# Refining a nanobody against an AlpA family phage regulatory protein

The target is an AlpA family phage regulatory protein from Burkholderiales.

Target sequence: MLDLKDALLRIDVVKQATGLSRATIYRRMKTNDFPAPCRLSARCSRWPAESIRNWIQAQRSLAESV

Starting nanobody, numbered sequentially rather than by an antibody scheme: QVQLQESGGGSVQPGGSLTLSCAASGYTSSILSMGWFRQAPGKENEGVAAIDRGDGATTYADSVKGRFTISRDNAKDTVYLRMNSLKPEDTAIYYCASATFNVRTGKPSIYWGQGTQVTVSS

Here is the predicted structure of the unmutated complex.
Amino acid sequence: MLDLKDALLRIDVVKQATGLSRATIYRRMKTNDFPAPCRLSARCSRWPAESIRNWIQAQRSLAESV
Amino acid sequence: QVQLQESGGGSVQPGGSLTLSCAASGYTSSILSMGWFRQAPGKENEGVAAIDRGDGATTYADSVKGRFTISRDNAKDTVYLRMNSLKPEDTAIYYCASATFNVRTGKPSIYWGQGTQVTVSS
Repeated sequence: MLDLKDALLRIDVVKQATGLSRATIYRRMKTNDFPAPCRLSARCSRWPAESIRNWIQAQRSLAESV
Repeated sequence: QVQLQESGGGSVQPGGSLTLSCAASGYTSSILSMGWFRQAPGKENEGVAAIDRGDGATTYADSVKGRFTISRDNAKDTVYLRMNSLKPEDTAIYYCASATFNVRTGKPSIYWGQGTQVTVSS
């Protein structure tokens, strides 16, 4: 069980956490409706865990309140 | 940053139908989902229905399943609540809500409309 508030998540972890495909993640980033990654290199991106958590919270908030 | 305007409320007899509309404007690309909540006199706000922007998945309160349908027109940033077989207990102010995520701040928010009255009485 990983619970690292400051962790930088690899794409595979982001896919598991959100249920989104890689293509969908990058498409949403282009339209500004998904968190931007921290770029470690031209081909190496990581997402802050807190940003992904906050996005998931927003994504689910209305359905959970119904 | 997001403004919501409800319309379509009014008075109907039991068994009647109404369709509510909610048009979103402003920073609408930040919207992840939209939904309807209601508040009857003397009662707490309760969720009625929600729809996901991405895949269109819907959620309904048990009290309205089979009678209400939430739908969405993506091109108009508008959601609808079609209410059939209305009952006196459906009388309430209905509020549109949008759940957003601000990519610049990383923060979630919920924006609310001002509400539209639905009255079901004989």

All structures and binding changes described here come from a computational model, not from measurement.

## 1. P108F

P108F is predicted to bind far worse than the starting nanobody, which serves as the first reference. Binder P108 lies in CDR3 and rests against N54 and A58 on a target helix. With phenylalanine in its place, the model cannot settle on a reliable complex, so there are no new contacts to inspect.

Proline is compact, and a likely explanation is that a projecting aromatic ring does not fit this close to the helix. The mutation is dropped.

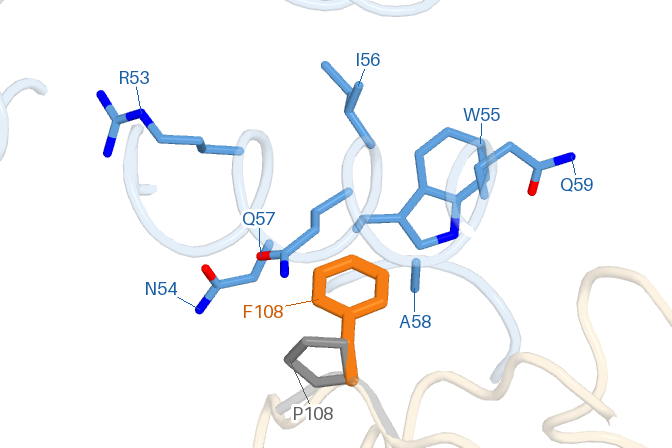
P108F is laid onto the reference pose near target N54, Q57 and A58, with the old side chain in gray, the new one in orange and target residues in blue. Dashes in these pictures mark polar contacts in a single prediction; the discussion ignores those that don't recur across predictions.

## 2. L32A

Predicted binding is weaker with L32A, in CDR1. The leucine reaches target D33, W55, A58 and Q59, whereas alanine keeps only A58 and Q59. The hydrogen bond from binder D52 to target Q59 also disappears.

Shortening the side chain probably gives up useful hydrophobic packing against the tryptophan, and the lost hydrogen bond shows how a mutation can affect a neighboring loop. The reference keeps L32.

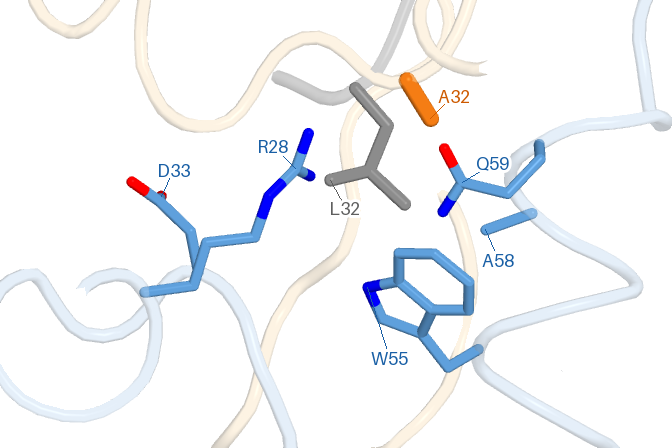
L32A is shown with target R28, D33, W55, A58 and Q59.

## 3. S98D + P108G

The CDR3 pair S98D + P108G is favored by the calculation. Binder position 98 only grazes target L62, whether it holds serine or aspartate. Glycine at 108 gives up the proline's packing against target N54 and A58, leaving a faint touch on A58. Over in CDR1, binder S30 gains a hydrogen bond to the backbone of target N32.

A smaller, more flexible residue at 108 may let the nanobody settle differently, which would fit the poor result with phenylalanine. Because the mutations arrive together, however, neither can take the credit alone. Both are carried into the new reference.

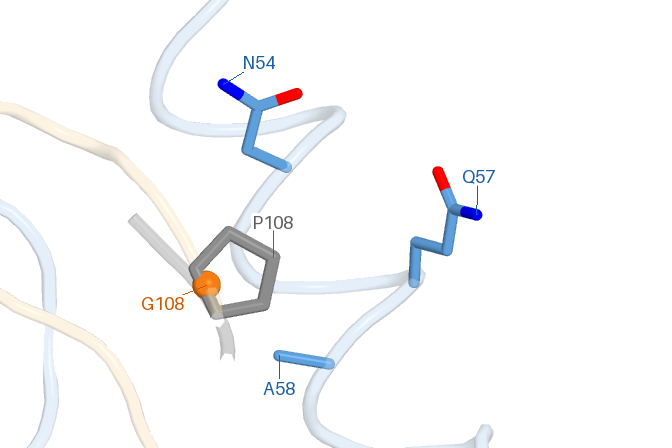
P108G is shown beside target N54, Q57 and A58.

## 4. I31L + F101L

I31L + F101L is expected to hurt binding greatly. In the reference, I31 in CDR1 just brushes target D33, while F101 in CDR3 lies against target P35, N54 and W55. The variant yields no trustworthy binding arrangement.

An aromatic ring suits proline and tryptophan neighbors, so losing the flat face of F101 is a plausible cause. The altered branching at position 31 could also disturb CDR1, and this variant cannot separate the two effects. Neither mutation is kept.

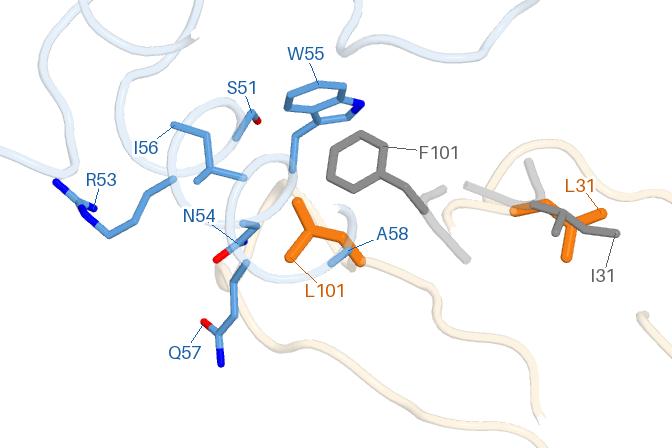
The I31L + F101L variant is overlaid on the reference pose, with target residues including N54, W55 and A58.

## 5. A99G + V103I

The calculation strongly disfavors A99G + V103I, both in CDR3. Beforehand, binder A99 touches target L62 and binder V103 touches target N32. Afterward, the placement of the nanobody is too uncertain to describe.

Glycine removes a methyl group from beside the target leucine and loosens the backbone, while isoleucine adds bulk against a target loop. Either could be responsible, even though both look like modest substitutions. The reference stays as it is.

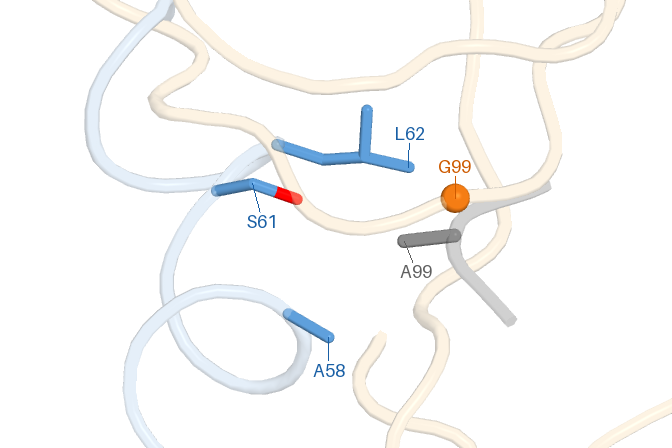
A99G is superimposed on the reference pose near target A58, S61 and L62.

## 6. A50L

With A50L, predicted binding is much weaker. This CDR2 alanine contacts target L62, as do binder F37, A97 and A99, and the model finds no dependable complex once it becomes leucine.

The small alanines appear to leave a hollow that receives the target's leucine. A larger side chain probably takes up that space, so extra hydrophobic surface brings no benefit. A50 is retained.

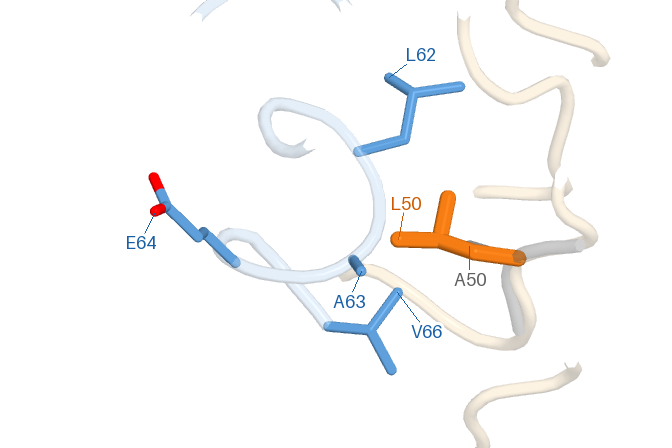
A50L is laid onto the reference pose beside target L62, A63, E64 and V66.

## 7. R53L

R53L, in CDR2, is computed to be highly unfavorable. Binder R53 has no consistent contact with the target, yet the leucine variant cannot be positioned with any confidence.

The contacts do not explain this result. An indirect role, such as supporting the shape of the loop, is possible. The arginine stays.

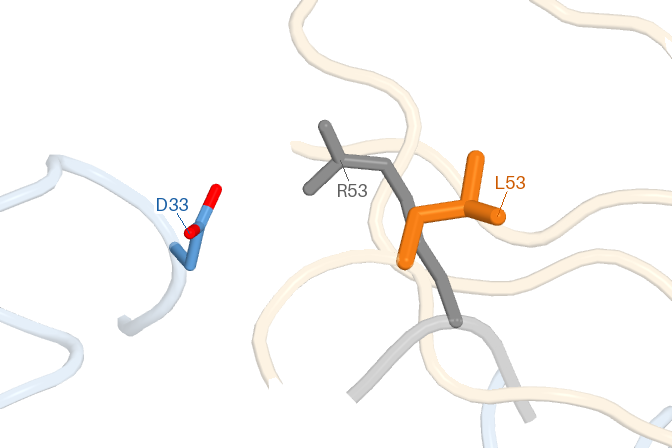
The binder mutation R53L is shown with target D33.

## 8. A97N

A97N is predicted to bind much worse than the reference. Binder A97, at the start of CDR3, is another of the alanines surrounding target L62, and its replacement leaves no convincing model of the complex.

Asparagine is larger, and its amide needs hydrogen bond partners that a leucine side chain cannot supply. Together with A50L, this suggests that the hollow needs a small, nonpolar lining. The mutation is set aside.

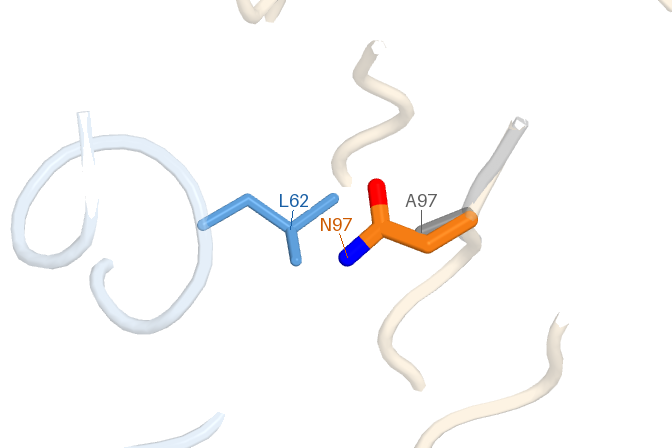
A97N is overlaid on the reference pose next to target L62.

## 9. D52Y

D52Y, in CDR2, is expected to hurt binding. The aspartate forms a hydrogen bond with target Q59. Tyrosine replaces that bond with packing against target Q59 and A63, and binder A50 also picks up a contact with A63.

The added packing apparently fails to make up for a short, charged side chain that is well placed to accept a hydrogen bond from glutamine. Touching more of the target is not always an advantage, and D52 remains.

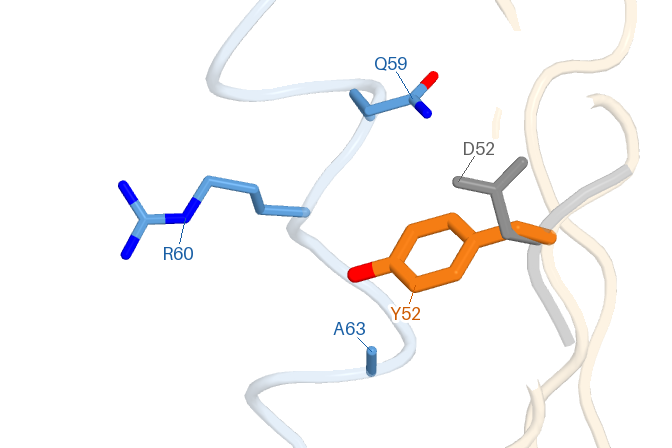
D52Y is shown with target Q59, R60 and A63.

## 10. G106N

Predicted binding is stronger with G106N. In the reference, this CDR3 glycine uses its backbone to form a hydrogen bond with target N54. Asparagine preserves that bond, while also packing against target S51 and forming a hydrogen bond with it.

An amide is a natural partner for serine, and the gain probably comes from adding a polar contact without sacrificing the existing one. This variant becomes the reference.

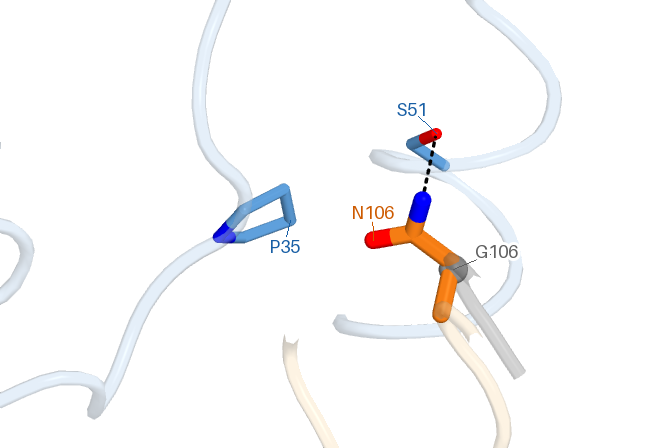
G106N is shown near target P35 and S51.

## 11. G54Y

G54Y, in CDR2, is predicted to bind better. The glycine hardly reaches target R28, whereas tyrosine lies against target R28 and D33 and forms a hydrogen bond to D33. Binder V103 also gains a contact with target F34.

Tyrosine seems well matched to this patch, since its ring offers a broad surface to arginine and its hydroxyl can donate a hydrogen bond to aspartate. Unlike binder position 50, this site appears to have room to fill. G54Y joins the reference.

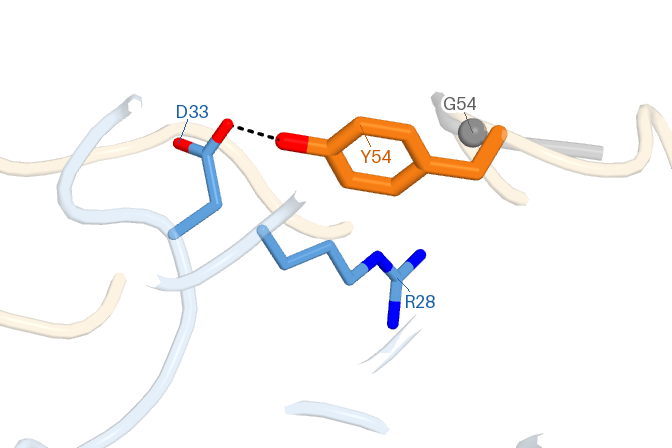
G54Y is shown with target R28 and D33.

## 12. S30N + D52Q

The combination S30N + D52Q is disfavored by the calculation. In the current reference, binder S30 sits against target D33 and forms hydrogen bonds to both D33 and the backbone of target N32. Asparagine loses these bonds and only skims D33. At binder position 52, glutamine still bonds to target Q59 and adds a hydrogen bond to its backbone.

The contacts point toward the loss at position 30, where the short hydroxyl side chain seems to fit closely. A cost from lengthening position 52 and removing its charge cannot be excluded. Both mutations are discarded.

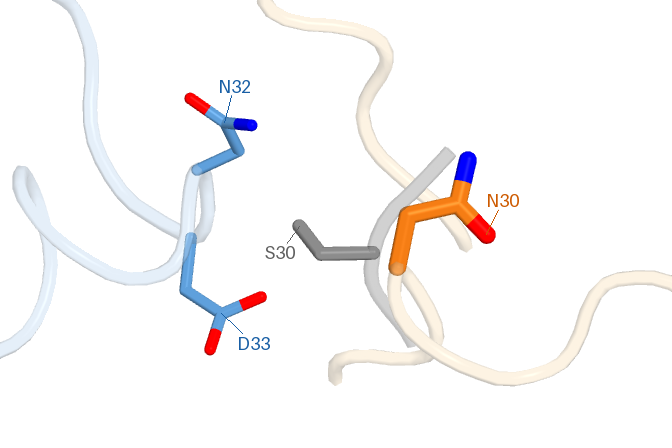
S30N is shown beside target N32 and D33.

## 13. S109T

S109T leaves predicted binding essentially unchanged. Neither serine nor threonine at this CDR3 position makes a lasting contact with the target. The extra methyl group presumably has little to gain or disturb, and the reference keeps S109.

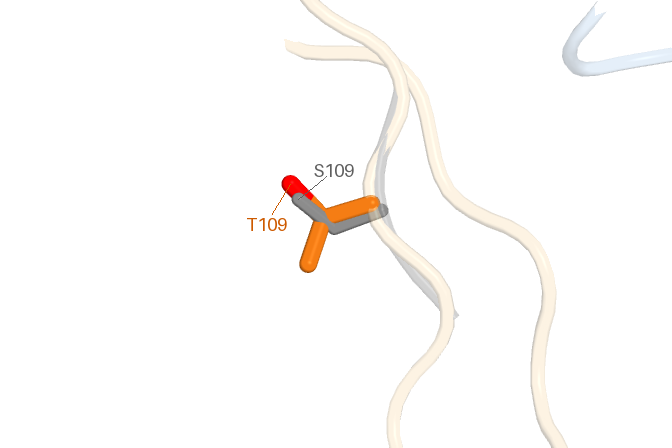
S109T is shown with no target residue close enough to be drawn.

## 14. N102D

N102D, also in CDR3, is computed to be about neutral. Neither the amide nor the carboxylate engages the target steadily, so the new charge has no evident partner there.

Binder V103 loses its contact with target F34, which suggests that this particular contact contributes little. The mutation is not carried forward.

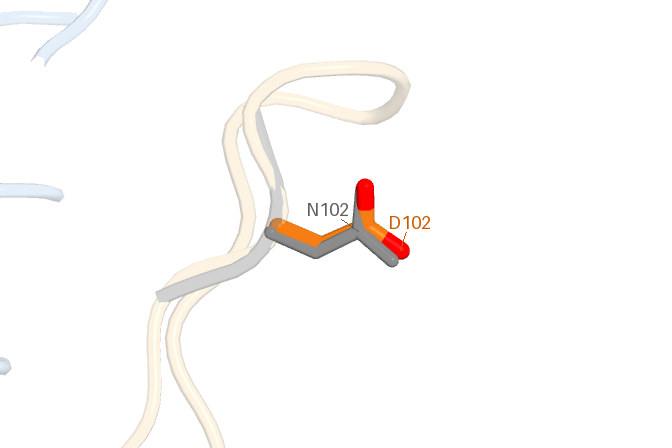
N102D is shown without any target residue in drawing range.

## 15. L32D + D98N

L32D + D98N is expected to weaken binding sharply. In the reference, binder L32 nestles against target W55, A58 and Q59, while binder D98 makes only glancing contact with target L62. No reliable complex emerges for the variant.

Placing a carboxylate against tryptophan and alanine would strip it of water with little compensation. That reading agrees with L32A in suggesting a need for hydrophobic bulk, although D98N is not tested alone and may contribute. The reference is unchanged.

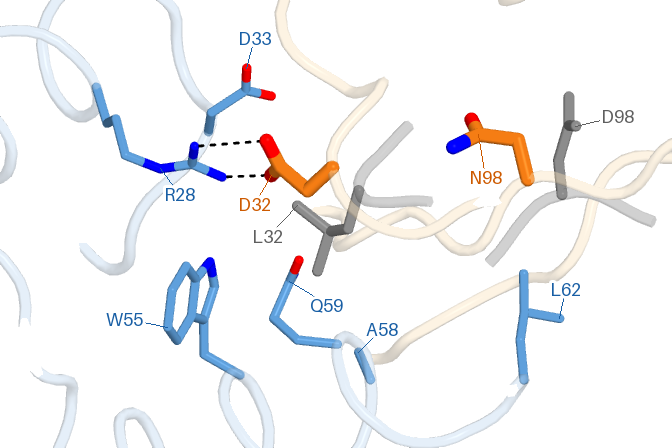
L32D + D98N is shown with target residues including W55, A58, Q59 and L62.

## 16. D98F

D98F is predicted to bind about as well as the reference. Despite its size, phenylalanine only grazes target L62, just as aspartate does. Elsewhere, binder A50 gains a contact with target A63, and binder S30 loses its hydrogen bond to the backbone of target N32.

These shifts may offset each other. The tolerance of such different side chains also suggests that a negative charge at position 98 is not essential. With no clear gain, D98 stays.

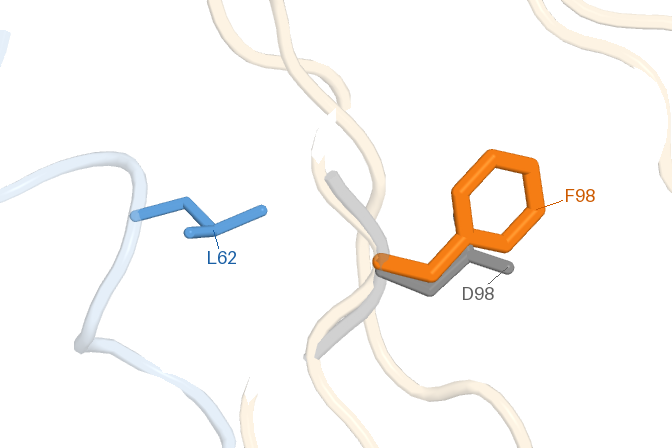
D98F is shown next to target L62.

## The resulting design

The best design is variant 11, which carries G54Y + S98D + G106N + P108G. It is predicted to bind far better than the starting nanobody, and its interface is modelled with confidence.

Final sequence: QVQLQESGGGSVQPGGSLTLSCAASGYTSSILSMGWFRQAPGKENEGVAAIDRYDGATTYADSVKGRFTISRDNAKDTVYLRMNSLKPEDTAIYYCADATFNVRTNKGSIYWGQGTQVTVSS

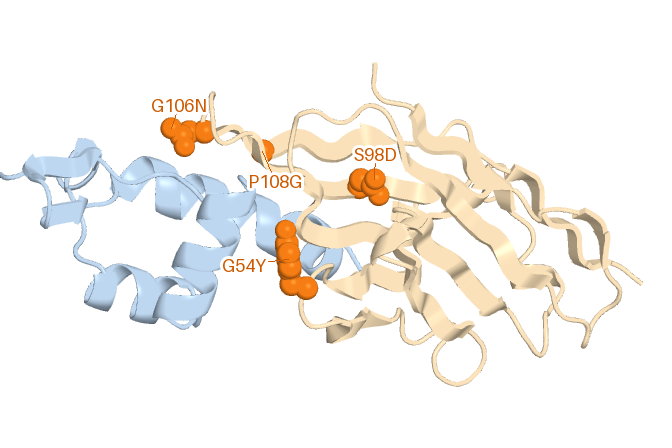
The whole final complex is shown with the target in pale blue, the binder in pale orange and the side chains that differ from the start as orange spheres.

## What this target wants from a binder

The predictions favor a nonpolar hollow for target L62, formed by binder F37, A50, A97, A99 and I110, with the alanines kept small. Beside it, they favor substantial hydrophobic side chains against target W55 and A58, supplied by leucine at binder position 32 and phenylalanine at 101. The evidence for A99 and F101 comes from contacts and paired mutations, so it is less direct.

Around this core, the calculation prefers polar groups of suitable reach: binder S30 for target N32 and D33, binder D52 for target Q59, and binder N106 for target S51, with its backbone still bonded to target N54. Tyrosine at binder position 54 adds both packing and a hydrogen bond at the patch formed by target R28 and D33. Glycine at 108 is favored in combination with S98D, while positions 98, 102 and 109 each tolerate the single substitution tried there.

The predictions argue against adding bulk at binder positions 50 and 108, placing a larger polar group at 97, shrinking or probably charging L32, and trading the hydrogen bond of D52 for aromatic packing. They also favor keeping binder R53, although it has no steady target contact. Overall, they reward leaving the hydrophobic core intact and adding well-matched contacts at its edges, where there is room.